# A helical minibinder against a recombinase family protein

The starting design was a 94-residue minibinder that laid its third helix across a recombinase family protein from Alphaproteobacteria, with its first helix resting against a neighbouring target loop. All structures and binding outcomes described here were computed, and none was measured experimentally.

Target sequence: MSGSGKAVGFYWTLPVPWVGFTQLPKDVDDAANSSLTIRYQRDLIRRYAKDHRLVLVHEAAYLEIEPDRGSEHVRDALRKVGQVCHAHHAVLLIVDFSEVQGWRSHHSLLDWARSGGVDVRLIYPDPITMEGKSFDPHQHFSDWRQRQQEWSDGKAGRAEASRAEATRLRGAGLSFVAISKHLNANGLPSLTGKPWTPDNLRKLLSKEADGE

Starting design: HQLSPAEHYQELAKARRSGVSEEEFQEKVRKAAEDLLSRLREKIKNGASSASIAFFAFFIKMFLFSLQWISLSVDEIVEKYEAELLEILSEARS

Computed backbone of the complex, before any changes:
Amino acid sequence: MSGSGKAVGFYWTLPVPWVGFTQLPKDVDDAANSSLTIRYQRDLIRRYAKDHRLVLVHEAAYLEIEPDRGSEHVRDALRKVGQVCHAHHAVLLIVDFSEVQGWRSHHSLLDWARSGGVDVRLIYPDPITMEGKSFDPHQHFSDWRQRQQEWSDGKAGRAEASRAEATRLRGAGLSFVAISKHLNANGLPSLTGKPWTPDNLRKLLSKEADGE
Amino acid sequence: HQLSPAEHYQELAKARRSGVSEEEFQEKVRKAAEDLLSRLREKIKNGASSASIAFFAFFIKMFLFSLQWISLSVDEIVEKYEAELLEILSEARS
Repeated sequence: MSGSGKAVGFYWTLPVPWVGFTQLPKDVDDAANSSLTIRYQRDLIRRYAKDHRLVLVHEAAYLEIEPDRGSEHVRDALRKVGQVCHAHHAVLLIVDFSEVQGWRSHHSLLDWARSGGVDVRLIYPDPITMEGKSFDPHQHFSDWRQRQQEWSDGKAGRAEASRAEATRLRGAGLSFVAISKHLNANGLPSLTGKPWTPDNLRKLLSKEADGE
Repeated sequence: HQLSPAEHYQELAKARRSGVSEEEFQEKVRKAAEDLLSRLREKIKNGASSASIAFFAFFIKMFLFSLQWISLSVDEIVEKYEAELLEILSEARS
């Protein structure tokens, strides 16, 4: 390859279940408007590609399944991205967040990147300006870690409070449908952060009745 | 239909994607926070259980903190409503 090369960008983030961020738009620009983490990676990598005279031929955004860790499920997204890299003889550009926050290491992603199947360039997570404002990934992920920790630490308390309120409403004669609507409207989501359904509410109360 | 903290967040994320102005986005954030806090005040006045109050307040706190993950321009708004949340909870204890 002479002159300029081709690149693919791969962007990823963790879900935020307590605000319902558990799905990511497939369009990369819509995903970037839903997540500052995705926007940061997109903007950094688009700038890197421009500065190094690489043509970005594809971009992909991936959402993990748990709020606190990377998973082997990333490999399905990477397989598609790898096929695009092979078809275009493109380098894959990925931001390596472990350089600013060790808990943001994605072992499955990094293992795949080191396998040698695709030419991967790991990009240092520099602070950048986005829309005229400074974004610092170190501070961003420190704040994220704190909130993830509060969410995880509160799980038992959420379960107890949800069980108590659901039991009170059940004793008052409400159906599981009515109870689930009440809990959701009052900001008492299920233990995973998703809305209550009659089924998961019934399961919650059945576990208590089974001798906890 | 009253929006939960998570539903308010998702409506704000939709507004962000649709390209509303920064000033309009900030006003939507203020309105969402005011709705949630006024509902917390009403729950307290109406004698809701301590568990219900604590968990609604927790999700308001998490809503406010999480706004910093979709917008760089709301830090002062978030600080204002975090302080108001603490005042509401302090008044309920007195």

Binder helix 3 ran from the target's Ala161 and Leu188, past Trp151 and Arg147, to a largely hydrophobic site around Val16, Leu36 and Trp144. Helix 1 met the target's Val19, Gly20 and Ser34, while helix 2 reached its Ala185 and Asn186. Every change was made in the binder, and each variant was built on the best design so far.

## 1. p.Ala6Lys

Ala6, in helix 1, rested against the target's Val19. Relative to the starting design, lysine there made a poorer predicted binder and was dropped. It kept that contact, reached the target's Gly20 and hydrogen-bonded to the backbone of Gly193. These added contacts did not explain the decline.

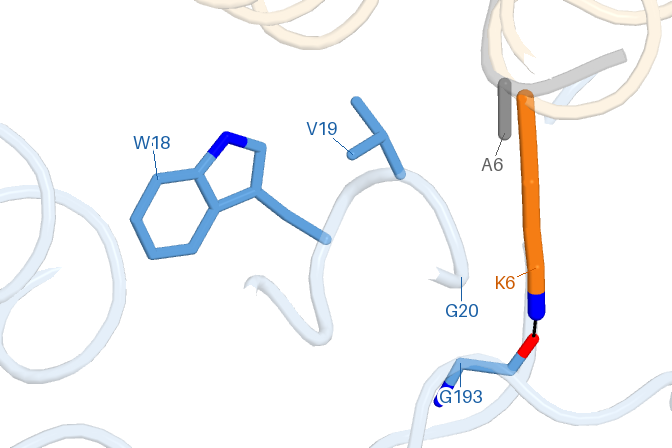
The p.Ala6Lys change, with the old side chain in gray, the new one in orange, and target residues Trp18, Val19, Gly20 and Gly193 in blue. The close-ups each come from a single predicted structure, whose polar contacts are dashed; the text follows the consensus of the predictions, so the two can differ.

## 2. p.Ala6Arg

The same alanine, beside the target's Val19, became arginine. In the model, this appeared to worsen binding, and alanine stayed. Arginine hydrogen-bonded to the target backbone at Pro17 and Gly193, but binder Phe55 and Trp69 lost touch with target Gly157 and Arg147, respectively. The longer reach may have come at the expense of helix 3's fit.

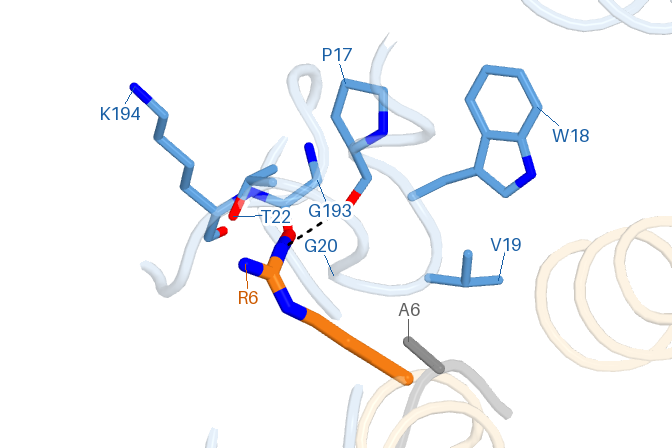
The p.Ala6Arg change near target Pro17, Val19, Gly20, Gly193 and Lys194.

## 3. p.Phe59Gln

Phe59, in helix 3, lay against the target's Trp151, Arg158 and Pro189. Glutamine was predicted to give a far poorer binder and was rejected. It exchanged those partners for target Gly187, and the contacts of neighbouring binder residues shifted. A flexible, polar amide probably could not replace the ring's broad nonpolar face.

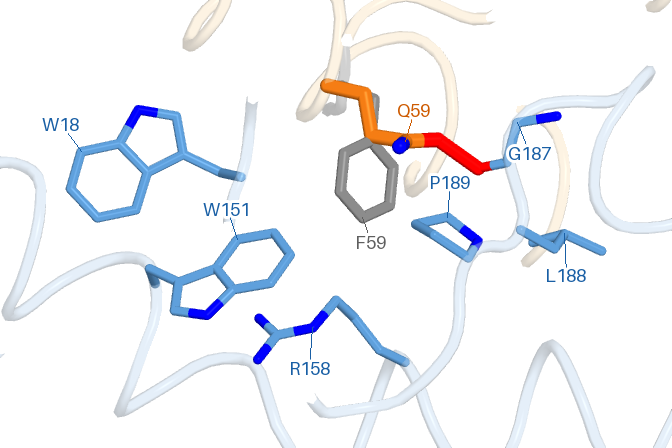
The p.Phe59Gln change among target Trp151, Arg158, Gly187 and Pro189.

## 4. p.Ser73Gly

Ser73, in the loop after helix 3, only grazed the target's Lys133. Glycine counted as a loss for predicted binding and was not kept. The marginal contact persisted, but binder Trp69 parted from target Trp18 and Arg147. Glycine's backbone freedom may have loosened the end of the helix.

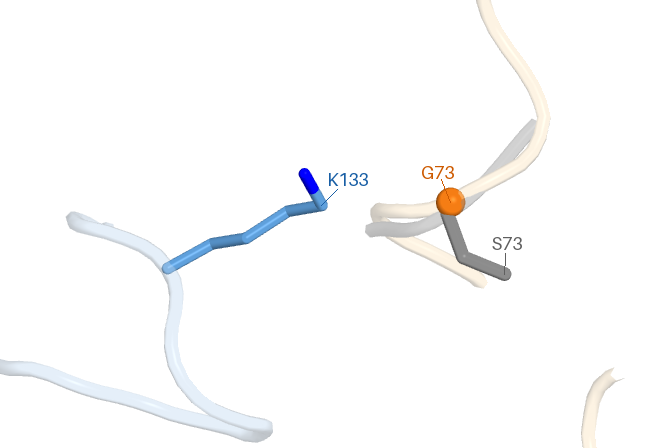
The p.Ser73Gly change beside target Lys133.

## 5. p.Ser52Arg, p.Phe55Gln and p.Met62Tyr

In helix 3, Ser52 had no regular partner, Phe55 covered the target's Gly157, Arg158, Ala161 and Leu188, and Met62 met its Trp18 and Arg147. Relative to the best design so far, the three changes made a much poorer predicted binder and were discarded. The variant could not be placed reliably on the target. Disrupted hydrophobic packing was a plausible cause, though no single change could be blamed.

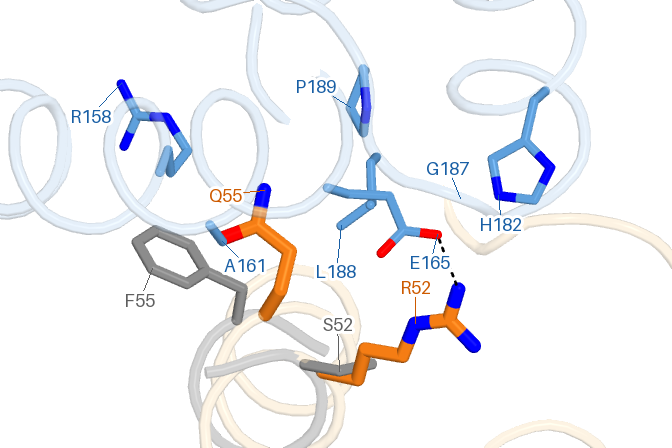
The p.Phe55Gln and p.Ser52Arg changes near target Arg158, Ala161, Glu165 and Leu188.

## 6. p.Tyr9Met, p.Lys61His and p.Met62Asn

Binder Tyr9 touched target Val19, Lys61 formed a salt bridge with target Glu150, and Met62 lay against target Trp18 and Arg147. In the model, replacing all three left binding far worse, and none was retained. Met9 and His61 found no stable partners, while Asn62 met target Trp151. Losing the charge pair together with nonpolar contact probably contributed.

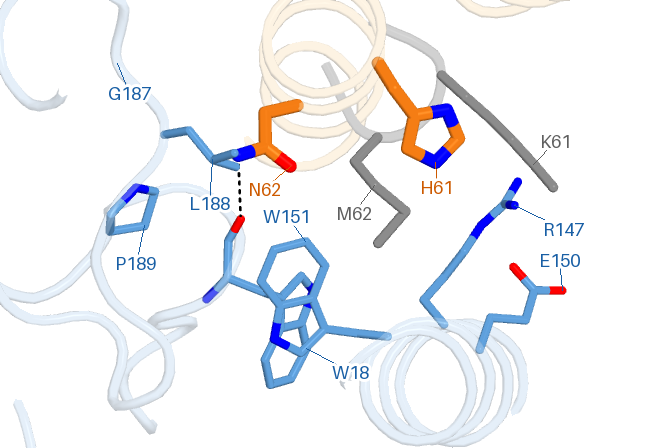
The p.Met62Asn and p.Lys61His changes near target Trp18, Arg147, Glu150 and Trp151.

## 7. p.Ile70Met

Ile70, late in helix 3, leaned on the target's Ser34. Methionine was predicted to leave binding about the same, so isoleucine remained. The new side chain only brushed target Asn33, Leu36 and Arg39, suggesting that close packing by this side chain mattered little.

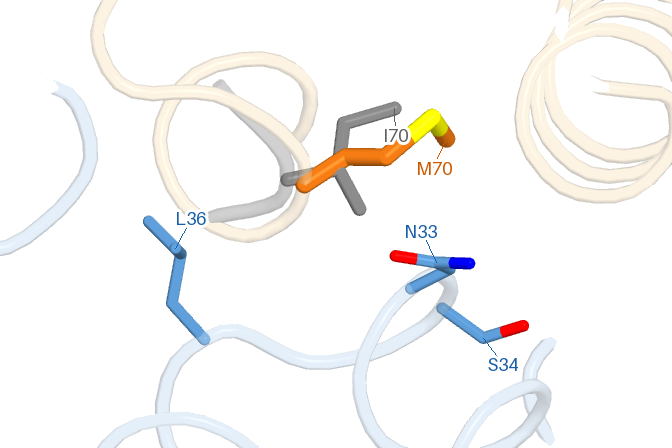
The p.Ile70Met change beside target Asn33, Ser34 and Leu36.

## 8. p.Phe55Lys, p.Phe56Ala and p.Phe58Leu

Binder Phe55 occupied the patch around target Ala161 and Leu188, while Phe56 and Phe58 touched target Asn186 and Trp151, respectively. Changing them together was a heavy loss for predicted binding, and the variant was set aside. No dependable bound arrangement emerged. Removing three rings at once may have stripped too much nonpolar surface from helix 3.

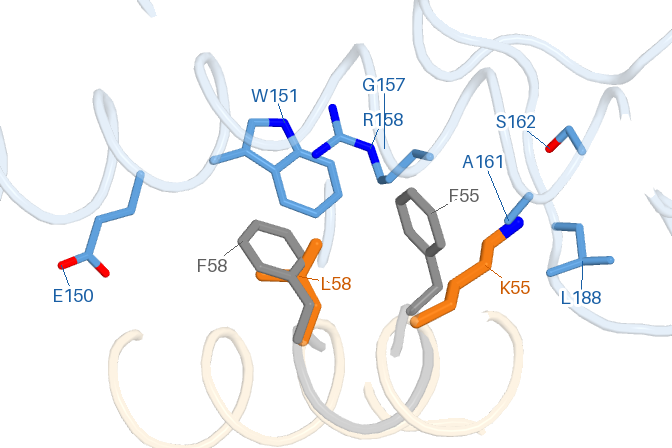
The p.Phe55Lys and p.Phe58Leu changes near target Trp151, Arg158, Ala161 and Leu188.

## 9. p.Ala6Lys, p.Asn46Glu and p.Phe65Leu

Binder Ala6 touched target Val19, Asn46 in helix 2 had no lasting target contact, and Phe65 in helix 3 lay against target Arg147. Relative to the starting design, these changes made a better predicted binder, which became the best design so far. Lys6 again reached target Gly20 and Gly193, Glu46 remained unengaged, and Leu65 kept the Arg147 contact. Since lysine alone had been unfavourable, the gain presumably involved one or both other changes, but the contacts did not reveal how.

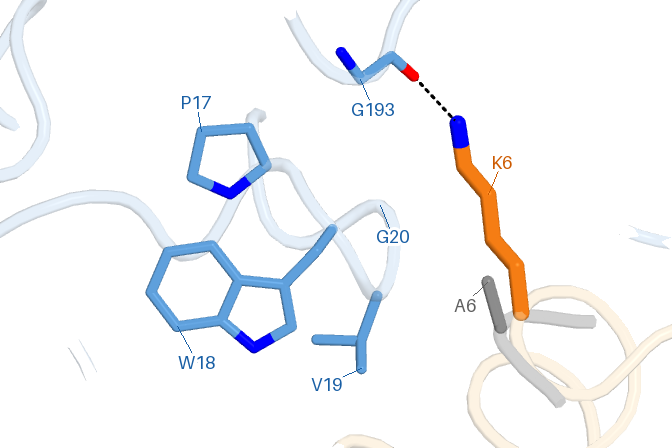
The p.Ala6Lys change near target Pro17, Trp18, Val19, Gly20 and Gly193.

## 10. p.Phe55Thr

Phe55 now contacted the target's Arg158, Ala161 and Leu188. In the model, threonine appeared no better or worse for binding and was not adopted. It retained only Leu188, while binder Ser4 and Arg39 engaged target Ala185, perhaps in compensation. This particular ring seemed dispensable when its neighbours were intact.

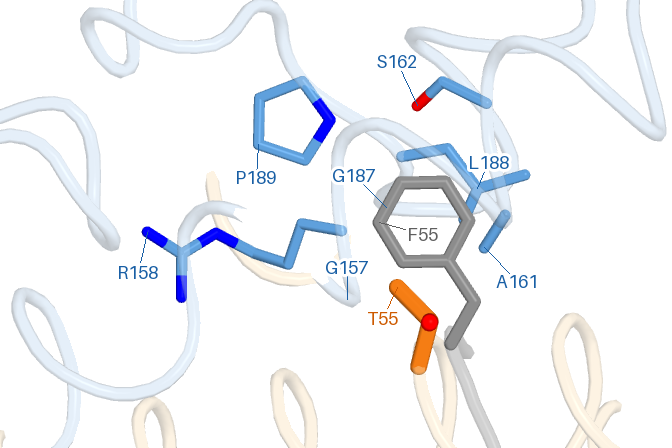
The p.Phe55Thr change among target Arg158, Ala161 and Leu188.

## 11. p.Met62Arg

Met62 sat midway along the binding face, against the target's Trp18 and Arg147. Arginine was predicted to give a far poorer binder and was rejected. The binder no longer had a well-defined position, probably because the change forced a positive charge into a partly aromatic site beside another arginine.

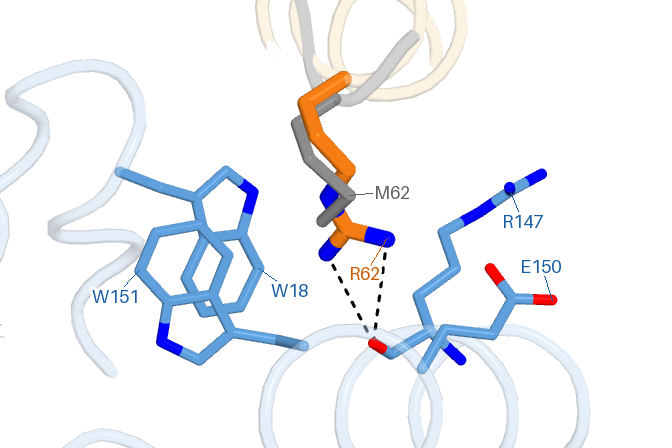
The p.Met62Arg change among target Trp18, Arg147, Glu150 and Trp151.

## 12. p.Trp69Phe

Trp69 nestled against the target's His140, Trp144 and Arg147, its backbone hydrogen-bonded to that of target Leu36. Phenylalanine was a win for predicted binding and was carried forward. It preserved the backbone bond and the Trp144 and Arg147 contacts, and touched target Val16 instead of His140. The smaller ring may have fitted this hydrophobic site more comfortably.

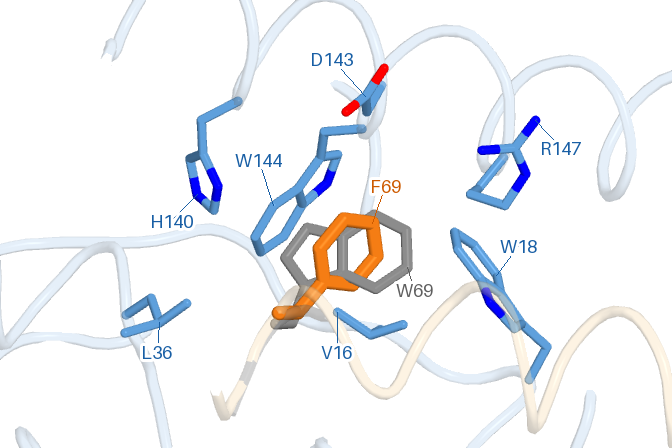
The p.Trp69Phe change among target Val16, Leu36, His140, Trp144 and Arg147.

## 13. p.Gln68Tyr

Gln68, in helix 3, scarcely reached the target's Leu36. Relative to the best design so far, tyrosine made a poorer predicted binder and was dropped. It contacted target His140, Asp143, Trp144 and Arg147, adding hydrogen bonds. However, the binder shifted, separating its Phe58 from target Trp151 and breaking the bond between its Arg17 and target Ser34. The local gain apparently cost more elsewhere.

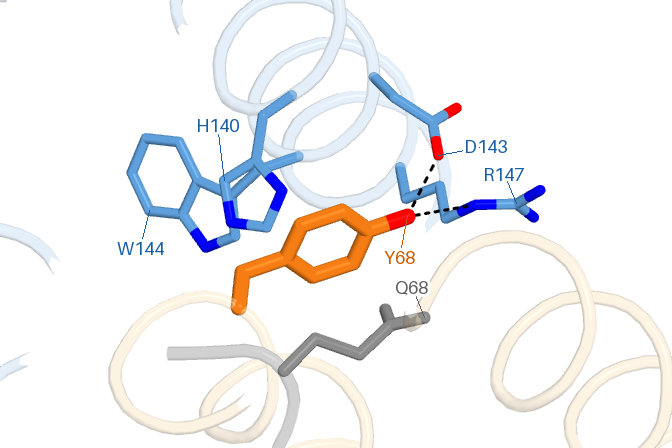
The p.Gln68Tyr change beside target His140, Asp143, Trp144 and Arg147.

## 14. p.Arg16Met, p.Lys43Tyr and p.Phe56Glu

Binder Arg16 touched target Asn33 and paired with Glu131, but also lay near the target's positively charged Arg39. Binder Lys43 and Phe56 both engaged target Asn186. In the model, the three changes left binding about level, and they were not kept. Met16 retained Asn33, Tyr43 skimmed target Glu165, and Glu56 had no consistent partner. Relief of charge repulsion may have offset the lost interactions.

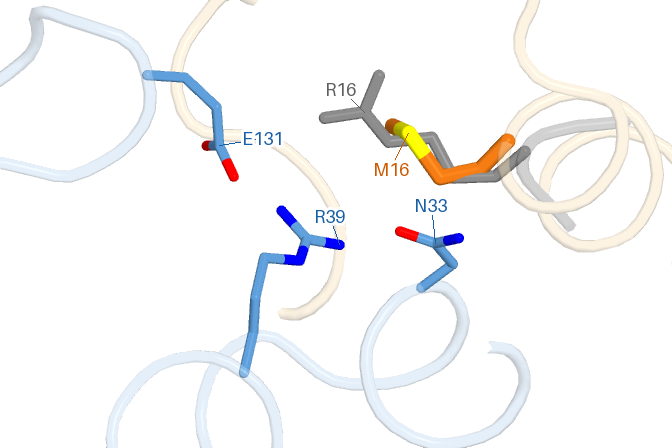
The p.Arg16Met change near target Asn33, Arg39 and Glu131.

## 15. p.Phe69Tyr

Phe69 lay against the target's Val16, Trp144 and Arg147. Tyrosine was predicted to leave binding essentially unchanged, so phenylalanine stayed. Tyr69 lost Arg147 but kept Val16, Trp144 and the backbone bond to target Leu36. The site seemed to accept a single ring with or without a hydroxyl.

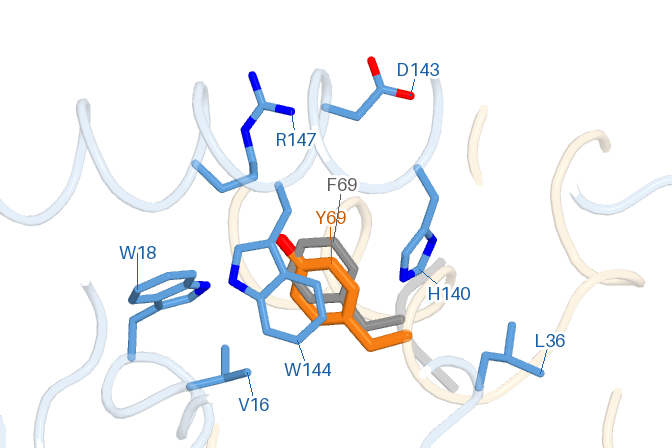
The p.Phe69Tyr change among target Val16, Leu36, Trp144 and Arg147.

## 16. p.Leu72Phe

Leu72, just beyond helix 3, was tucked against the target's Leu36, Met130, Glu131, Lys133 and Phe135. Phenylalanine was a setback for predicted binding and was discarded. It kept all those partners except Glu131. So small a difference explained little, although a rigid ring may have suited the space less well than a branched chain.

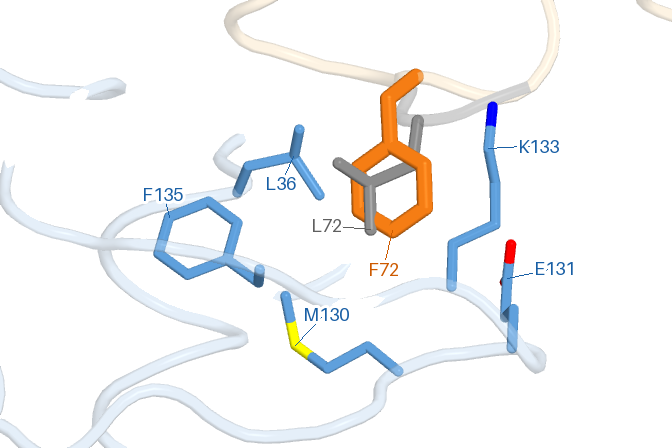
The p.Leu72Phe change among target Leu36, Met130, Glu131, Lys133 and Phe135.

## 17. p.Arg17Gln

Arg17, in helix 1, touched the target's Asp30 and hydrogen-bonded to its Ser34. Relative to the best design so far, glutamine made a better predicted binder and was retained. It preserved both interactions and settled against target Pro25 and Ser34, while binder Arg16 gained a hydrogen bond to the backbone of target Asn33. The shorter, neutral side chain probably let helix 1 sit more snugly.

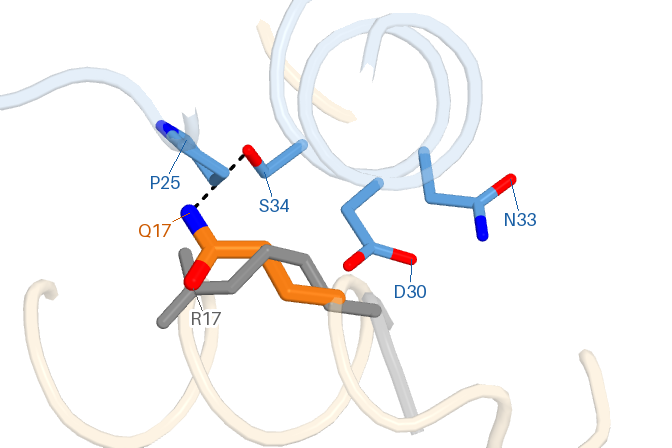
The p.Arg17Gln change beside target Pro25, Asp30, Asn33 and Ser34.

## 18. p.Phe58His

Phe58 rested on the target's Glu150 and Trp151. In the model, histidine appeared neither to help nor to hurt binding, and it was not adopted. It turned instead to target Arg158 and formed a hydrogen bond, which may have balanced the lost packing.

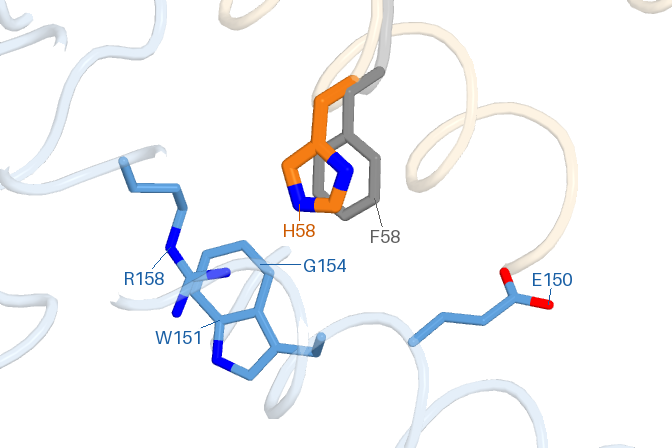
The p.Phe58His change near target Glu150, Trp151, Gly154 and Arg158.

## The resulting design and the target's preferences

The best design overall was variant 17, carrying p.Ala6Lys, p.Arg17Gln, p.Asn46Glu, p.Phe65Leu and p.Trp69Phe. It was predicted to bind far better than the starting design, with a confidently modelled interface.

Final design: HQLSPKEHYQELAKARQSGVSEEEFQEKVRKAAEDLLSRLREKIKEGASSASIAFFAFFIKMFLLSLQFISLSVDEIVEKYEAELLEILSEARS

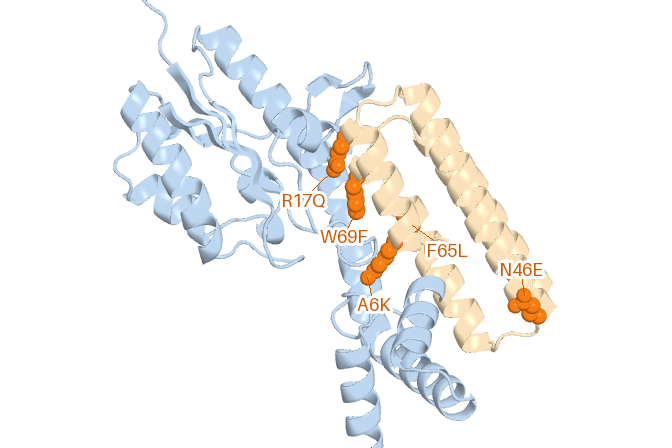
The whole final complex, with the target in pale blue, the binder in pale orange and side chains differing from the start as orange spheres.

The predictions favoured a largely nonpolar face along binder helix 3 and the following loop: Phe59 against target Trp151 and Arg158, Met62 against target Trp18 and Arg147, a single aromatic ring at position 69 beside target Val16 and Trp144, and Leu72 against target Leu36 and Met130. On helix 1, they preferred glutamine to arginine at position 17 as the hydrogen-bond partner of target Ser34. Binder Lys6, Glu46 and Leu65 were supported only as a set, and the Lys61 salt bridge was never tested alone. Positions 55, 58 and 70 individually tolerated threonine, histidine and methionine, respectively.

In the binder, the predictions disfavoured glutamine at 59, arginine at 62, tyrosine at 68, phenylalanine at 72, glycine at 73, a long basic residue introduced alone at 6, and replacement of Phe55, Phe56 and Phe58 together. Overall, they favoured preserving and refining the fit of helix 3 over adding contacts with larger side chains.